The target is a putative Se/S carrier protein-like domain-containing protein from Fermentibacteria bacterium.

Target sequence: MADHLYMIFKSMTHVLSAERTARKSGIFCRMVPIPREISTDCGMCISVKTQDGPAFLDAVKEKGLEPERVEEHEGSGPKSRCYYS

Starting binder sequence: QRFRNSKYKLLRAARRVLGNLYEYYKNYYDDDSEKIVYFPLNKLFSEFGFKPTKKTRKKMAKLVKVFKKAAKKRSGDGFDELFELLADIIQ

Backbone model:
Amino acid sequence: MADHLYMIFKSMTHVLSAERTARKSGIFCRMVPIPREISTDCGMCISVKTQDGPAFLDAVKEKGLEPERVEEHEGSGPKSRCYYS
Amino acid sequence: QRFRNSKYKLLRAARRVLGNLYEYYKNYYDDDSEKIVYFPLNKLFSEFGFKPTKKTRKKMAKLVKVFKKAAKKRSGDGFDELFELLADIIQ
């Protein structure tokens, strides 16, 4: 079972806004590089514990923010290279 | 002063991104860390309408080198240099 969710947003500005919104709502999350196995995009995303996913989504939706993708994943740490295209 | 507000917002955002990258990598040195730091920052600059120049690319390369050194050694001293370089790039 995945212990973290990766919230993928369409832009860096959206990631920053989502991180700030969650922090102000008391929801712990981390802004991390997007894992290579999830996307070749070289950007950042939000990592949140699976149990906090619903609260995170509610908080960001209240601000008109919605991730374009949510991916289940185990743990965190530097693992892979960004891909270029 | 309106023009300053836009650059201030970009600098604040870039500092936030760099800080999160540092916390992510401070115990996980990676040979590809230059690309991992460079490209999120470049995406952010692009979203603010910042156009890279040849000078900017050289300064970004230096910033990435300083980042790698600071993350590997877990030194707070390198972080002040990172912010100075970042401000210089955005100016």
């Amino acid at each position: 079972m995945a212990d973290h969710l990766y919230m993928i947003f369409k832009s860096m500005t959206h990631v920053l806004s989502a991180e700030r919104t969650a922090r102000k709502s008391g929801i712990f999350c981390r802004m991390v590089p997007i894992p290579r196995e999830i996307s070749t995009d070289c950007g950042m995303c939000i990592s949140v514990k699976t149990q906090d996913g619903p609260a995170f989504l509610d908080a960001v939706k209240e601000k008109g923010l919605e991730p374009e993708r949510v991916e289940e994943h185990e743990g965190s740490g530097p693992k892979s290279r960004c891909y270029y295209s | 002063q309106r023009f300053r507000n836009s650059k201030y917002k970009l600098l604040r955002a870039a500092r936030r991104v760099l800080g999160n990258l540092y916390e992510y990598y401070k115990n996980y040195y990676d040979d590809d860390s230059e690309k991992i730091v460079y490209f999120p920052l470049n995406k952010l600059f692009s979203e603010f309408g910042f156009k890279p120049t040849k000078k900017t690319r050289k300064k970004m390369a230096k910033l990435v080198k300083v980042f790698k050194k600071a993350a590997k050694k877990r030194s707070g001293d390198g972080f002040d240099e990172l912010f100075e370089l970042l401000a210089d790039i955005i100016q």

Every structure here is computed, and every statement about binding rests on a prediction for the interface rather than a measurement.

## Mutant 1: Y25F, K35R, F39Y

Binder Y25, in helix 1, has no lasting target contact. In helix 2, K35 and F39 both touch target Y84, and F39 also meets target C42. Against the starting design, this mutant ties on predicted affinity, so the start remains the current lead. Y39 keeps C42, while R35 reaches C42 and the like-charged target R36. Both lose Y84, which suggests that contact is replaceable.

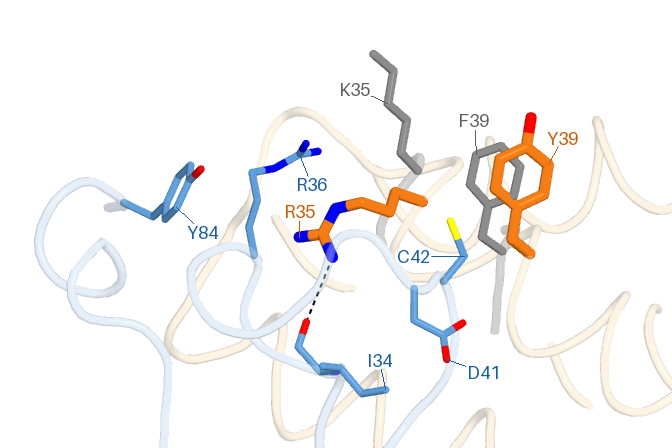
K35R and F39Y near target R36, C42 and Y84, with old side chains gray, new ones orange and target residues blue. These views use one predicted model apiece and draw its polar contacts as dashes; a bond that most other predictions lack is treated as absent in the text.

## Mutant 2: A13G, E47K

Binder A13, in helix 1, grazes target L16. E47, in helix 2, rests against target S11 and M12 and hydrogen-bonds to T13 and the backbone of M12 and T13. The predicted binding verdict is much worse, and the mutant cannot be placed reliably. Lysine cannot accept hydrogen bonds as a carboxylate does, and glycine may also weaken the helix.

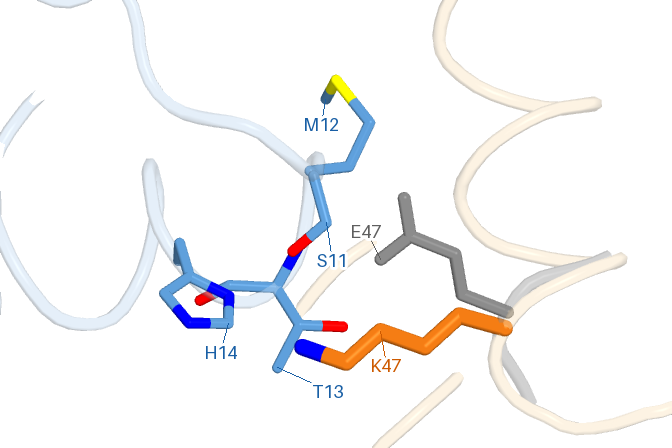
E47K near target S11, M12 and T13, laid onto the earlier design's pose.

## Mutant 3: R16Q, L21A, L44F

In binder helix 1, R16 lies against target L16 and forms a salt bridge with E19, while L21 covers target P33 and M44. Binder L44, in helix 2, touches target M12. The mutant is predicted to be strongly affinity-lowering. No dependable pose emerges, plausibly because a charge pair is removed and two hydrophobic contacts are reshaped at once.

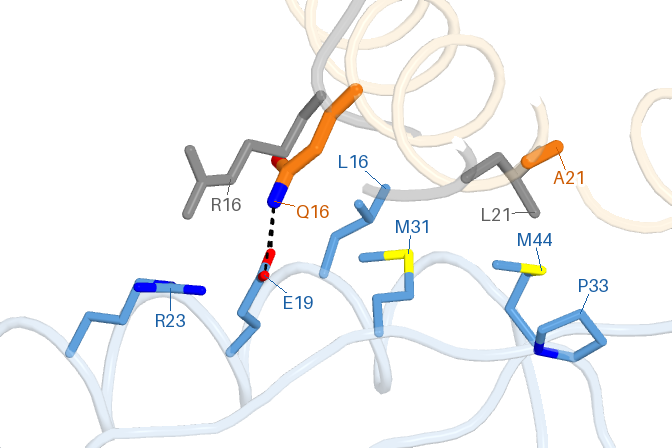
R16Q and L21A near target L16, E19, P33 and M44.

## Mutant 4: N20F, Y24H, D32Q

In binder helix 1, N20 touches target M31, and Y24 spans target V32, P33, G77 and P78, hydrogen-bonding to the G77 backbone. D32, in helix 2, makes no consistent contact. Against the current lead, this mutant loses on predicted affinity. F20 meets target E19 and M31, H24 keeps only V32 and P33, and Q32 brushes target R81. The ring at 20 may be too bulky, though no replacement is isolated.

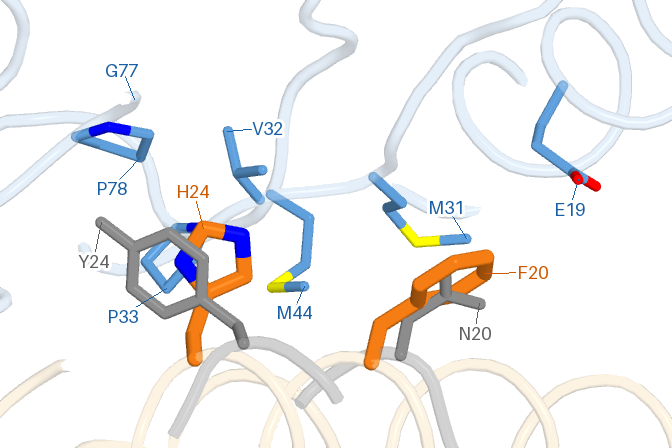
Y24H and N20F near target E19, M31, V32 and P33.

## Mutant 5: R16Q, L44N

Binder R16 pairs with target E19, and binder L44 sits against target M12. Modelled binding worsens sharply, with no trustworthy placement. Glutamine lacks the charge for a salt bridge, and polar asparagine is probably a poor partner for methionine.

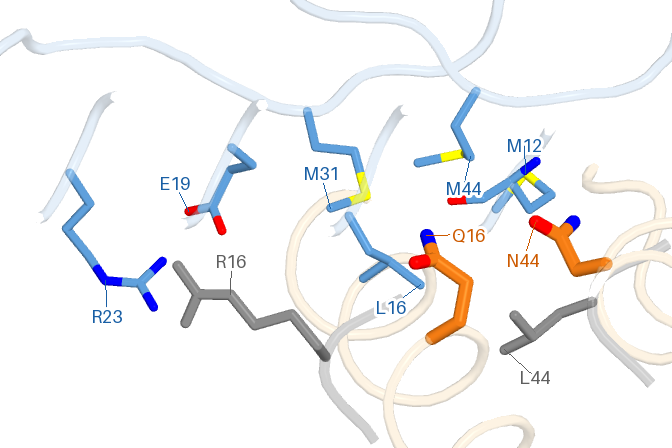
R16Q and L44N near target M12, L16 and E19, laid onto the earlier design's pose.

## Mutant 6: R16K, E47H

These replacements alter the binder's salt bridge to target E19 and its hydrogen bonds at target M12 and T13. The mutant is computed to be strongly affinity-lowering, and its position is uncertain. Lysine keeps the charge at 16, so either arginine's shape matters or losing the carboxylate at 47 is damaging enough.

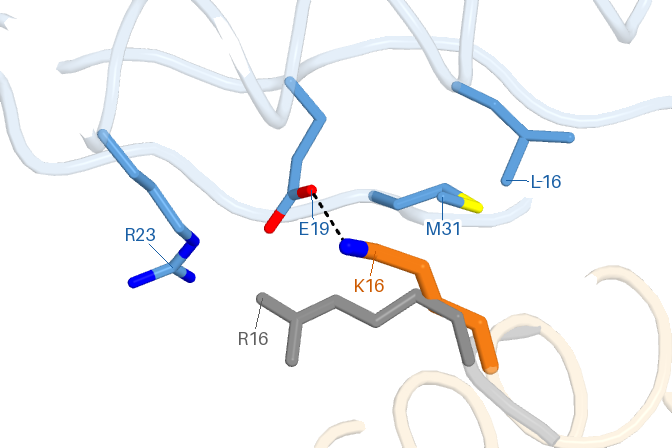
R16K near target L16, E19, R23 and M31.

## Mutant 7: N20Y, L21M

Binder N20 and L21 face the target strands, N20 at M31 and L21 at P33 and M44. Against the current lead, this mutant loses heavily on predicted affinity. Y20 keeps M31 and adds a hydrogen bond to target E19, and M21 keeps both partners, but binder Y24 loses target V32. Bulk at 20 may nudge the helix out of place, although the contacts hardly explain so large a drop.

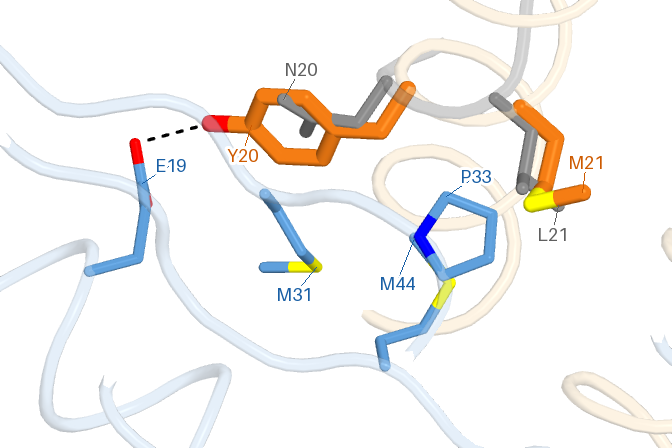
N20Y and L21M near target E19, M31, P33 and M44.

## Mutant 8: N20L, F39Y, E47P

Binder N20 touches target M31, F39 touches target C42 and Y84, and E47 binds the target's S11–T13 stretch. The computed verdict is far weaker binding, without a reliable pose. F39Y was tolerated in mutant 1, so suspicion falls on the larger residue at 20 and on proline, which removes the carboxylate and disrupts helices.

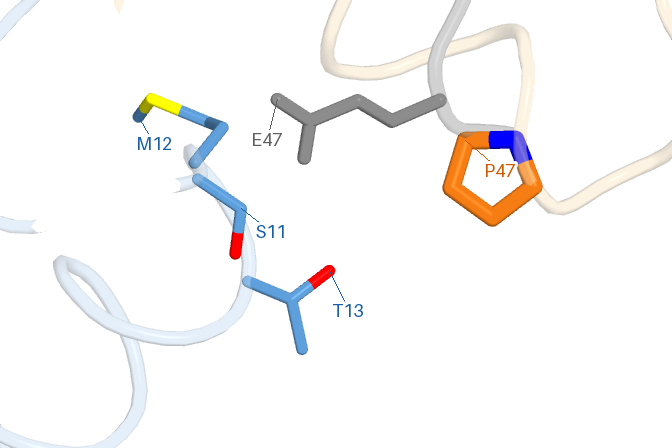
E47P near target S11, M12 and T13.

## Mutant 9: K35R, L44F, F48H

Along binder helix 2, K35 meets target Y84, L44 meets target M12, and F48 grazes target T13. The mutant is predicted to be strongly affinity-lowering. R35 lies against positively charged target R36, F44 touches target M12 and L16, and H48 still grazes T13. Binder K43 loses its salt bridge to target D41, and E47 loses a hydrogen bond to T13. The larger ring at 44 may pry these neighbours away.

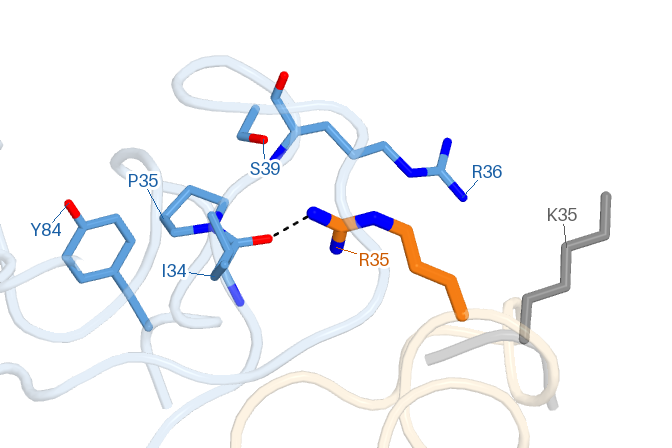
K35R near target P35, R36 and Y84.

## Mutant 10: Y29P, P40S

Binder Y29, in the loop between helices 1 and 2, has no persistent target contact. P40, within helix 2, touches target M44. This mutant wins on predicted affinity and becomes the current lead, carrying both replacements forward. P29 still makes no steady contact, and S40 keeps M44. Binder I36 now reaches target C42, and K43 hydrogen-bonds to its backbone. Removing a helical proline may let helix 2 settle closer, or the new proline may steady the loop.

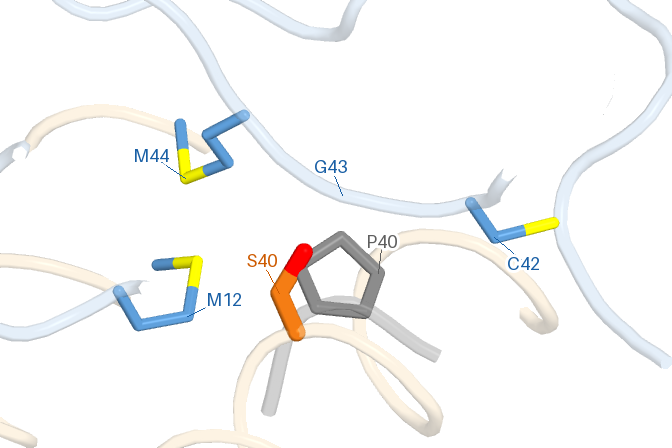
P40S near target M12, C42, G43 and M44.

## Mutant 11: L21D, F39R, K43N

Binder L21 covers target P33 and M44, F39 touches target C42 and Y84, and K43 binds target D41 and the C42 backbone. Predicted binding worsens greatly, and the binder cannot be placed with confidence. Putting charges into two hydrophobic contacts is the likely cost.

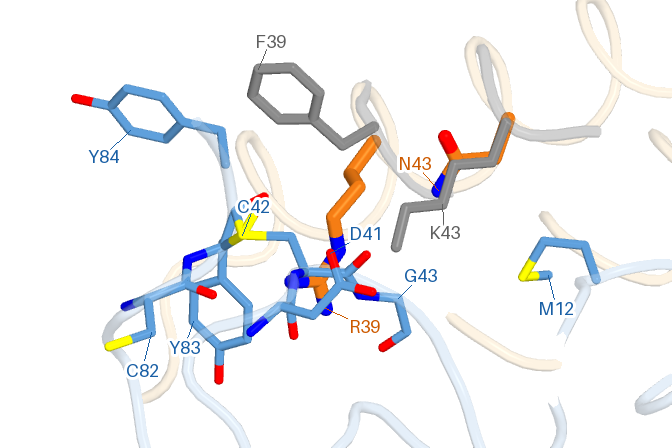
F39R and K43N near target D41, C42 and Y84, laid onto the earlier design's pose.

## Mutant 12: V17I, I36L

Binder V17, in helix 1, contacts target M12 and L16. I36, in helix 2, contacts target P33, C42 and G43. The mutant is modelled as affinity-lowering. I17 keeps its partners, but L36 retains only P33. Binder L21 and Y25 lose P33, and Y24 loses target V32. Even conservative changes in shape appear to disturb this fit.

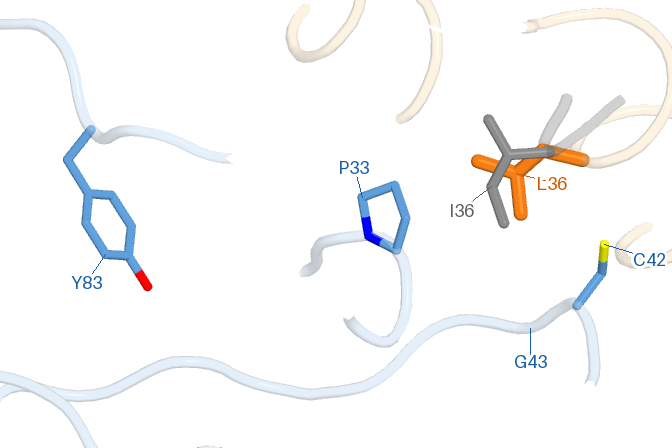
I36L near target P33, C42 and G43.

## Mutant 13: K35Q, K43N, F48Y

Binder K35 touches target Y84, K43 binds target D41 and the C42 backbone, and F48 rests on target T13. Against the current lead, this mutant ties on predicted affinity and is not carried forward. Q35 meets target C82, N43 only skims target M12 and C42, and Y48 skims T13. The D41 salt bridge therefore seems dispensable, at least in this combination.

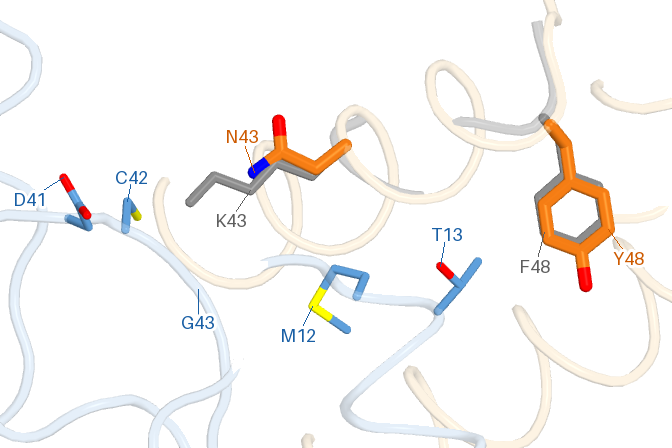
K43N and F48Y near target M12, T13, D41 and C42.

## Mutant 14: K35R, S40K

Binder K35 touches target Y84, and S40 sits against target M44. The modelled verdict is much poorer binding, with no credible pose. K35R was tolerated in mutant 1, so the likelier cause is a long, charged lysine in the tight space at 40.

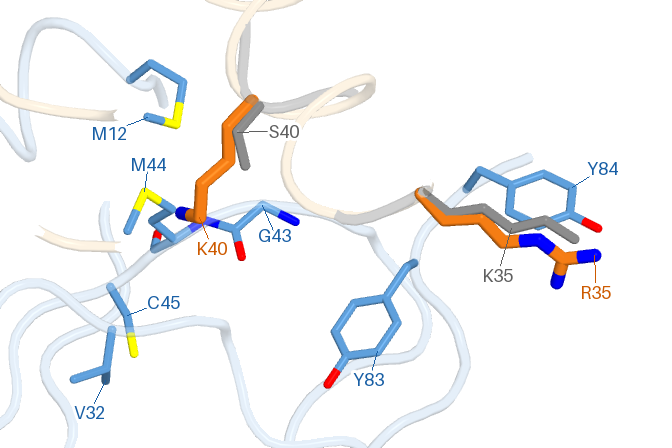
S40K and K35R near target M12, M44 and Y84, laid onto the earlier design's pose.

## Mutant 15: A14S, N20A, Y24H

In binder helix 1, A14 has no regular target contact, N20 touches target M31, and Y24 touches target V32 and P33. The mutant is predicted to be affinity-enhancing and becomes the current lead, with all three replacements kept. S14 still has no steady partner, A20 keeps M31, and H24 keeps P33. Binder R16 gains target M31, V17 gains target M44, and loop residue D30 forms a salt bridge with target R36. Y24H also appeared in the weaker mutant 4, so a plausible reading is that a small residue at 20 lets helix 1 draw closer.

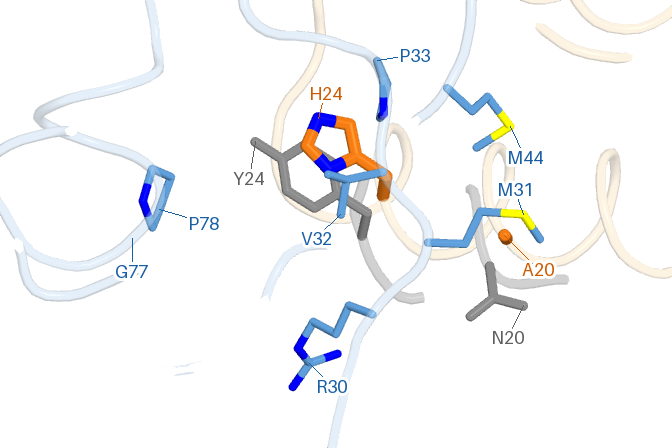
Y24H and N20A near target M31, V32 and P33.

## Mutant 16: D32E, E47W, F48M

In the current lead, binder D32 forms a salt bridge with target R36, E47 hydrogen-bonds to target M12 and T13, and F48 touches T13. This mutant loses by a wide margin on predicted affinity. The pose shifts, and none of the new residues holds a stable contact. Binder R16 loses target L16 and M31, and Y25 loses target P33. Losing polar anchors at both ends of helix 2 probably lets the binder slide.

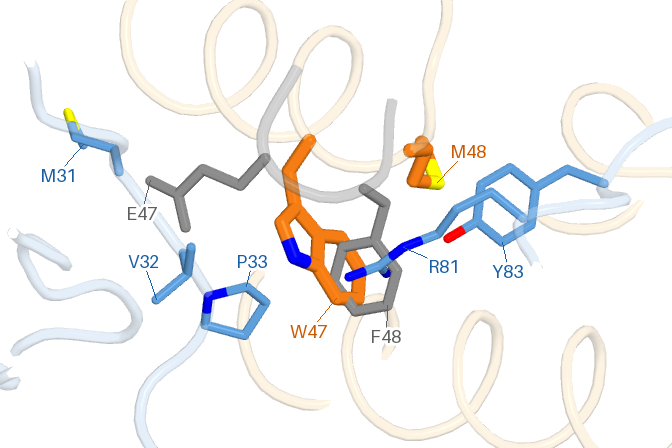
E47W and F48M with target M31, V32, P33, R81 and Y83, the old binder laid onto the new pose.

## Mutant 17: A13Y, L21R, S40T

Binder A13 grazes target L16, L21 covers target P33 and M44, and S40 lightly touches target M12, C42, G43 and M44. Computed binding worsens severely. Y13 meets target T13 and L16 and hydrogen-bonds to S17, R21 keeps P33 and M44, and T40 presses on M12 and M44. However, binder R16 loses target M31, and V17 loses target M12 and M44. The larger side chains may prop the surfaces apart, and arginine likely suits the hydrophobic patch poorly.

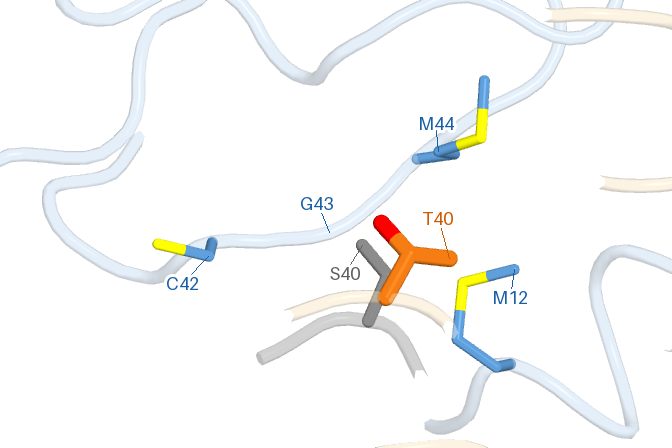
S40T near target M12, C42, G43 and M44.

## What the target favors

The best design is mutant 15, which carries A14S, N20A, Y24H, Y29P and P40S. Its interface is confidently modelled, and its predicted binding is far better than the start's.

Final binder sequence: QRFRNSKYKLLRASRRVLGALYEHYKNYPDDDSEKIVYFSLNKLFSEFGFKPTKKTRKKMAKLVKVFKKAAKKRSGDGFDELFELLADIIQ

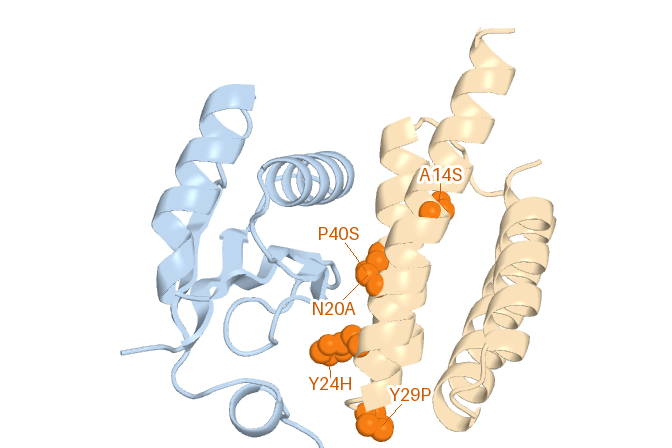
The whole final complex, with the target pale blue, the binder pale orange and side chains that differ from the start as orange spheres.

The predictions favor a close-fitting aliphatic core, with binder V17, L21, I36 and L44 covering target M12, L16, P33 and M44. Around it, they favor a carboxylate at binder 47 for target M12 and T13, and arginine at 16 for target E19. Acidic D30 and D32 pair with target R36 in the final model. Small residues do best at binder 20 and 40, facing target M31 and M44, while 35, 39, 43 and 48 tolerate some substitutions.

The predictions disfavor bulk at 20 or 40, charge in the core, and any tested replacement of R16, L21, L44 or E47. Since replacements always came in groups, each of these preferences is an inference.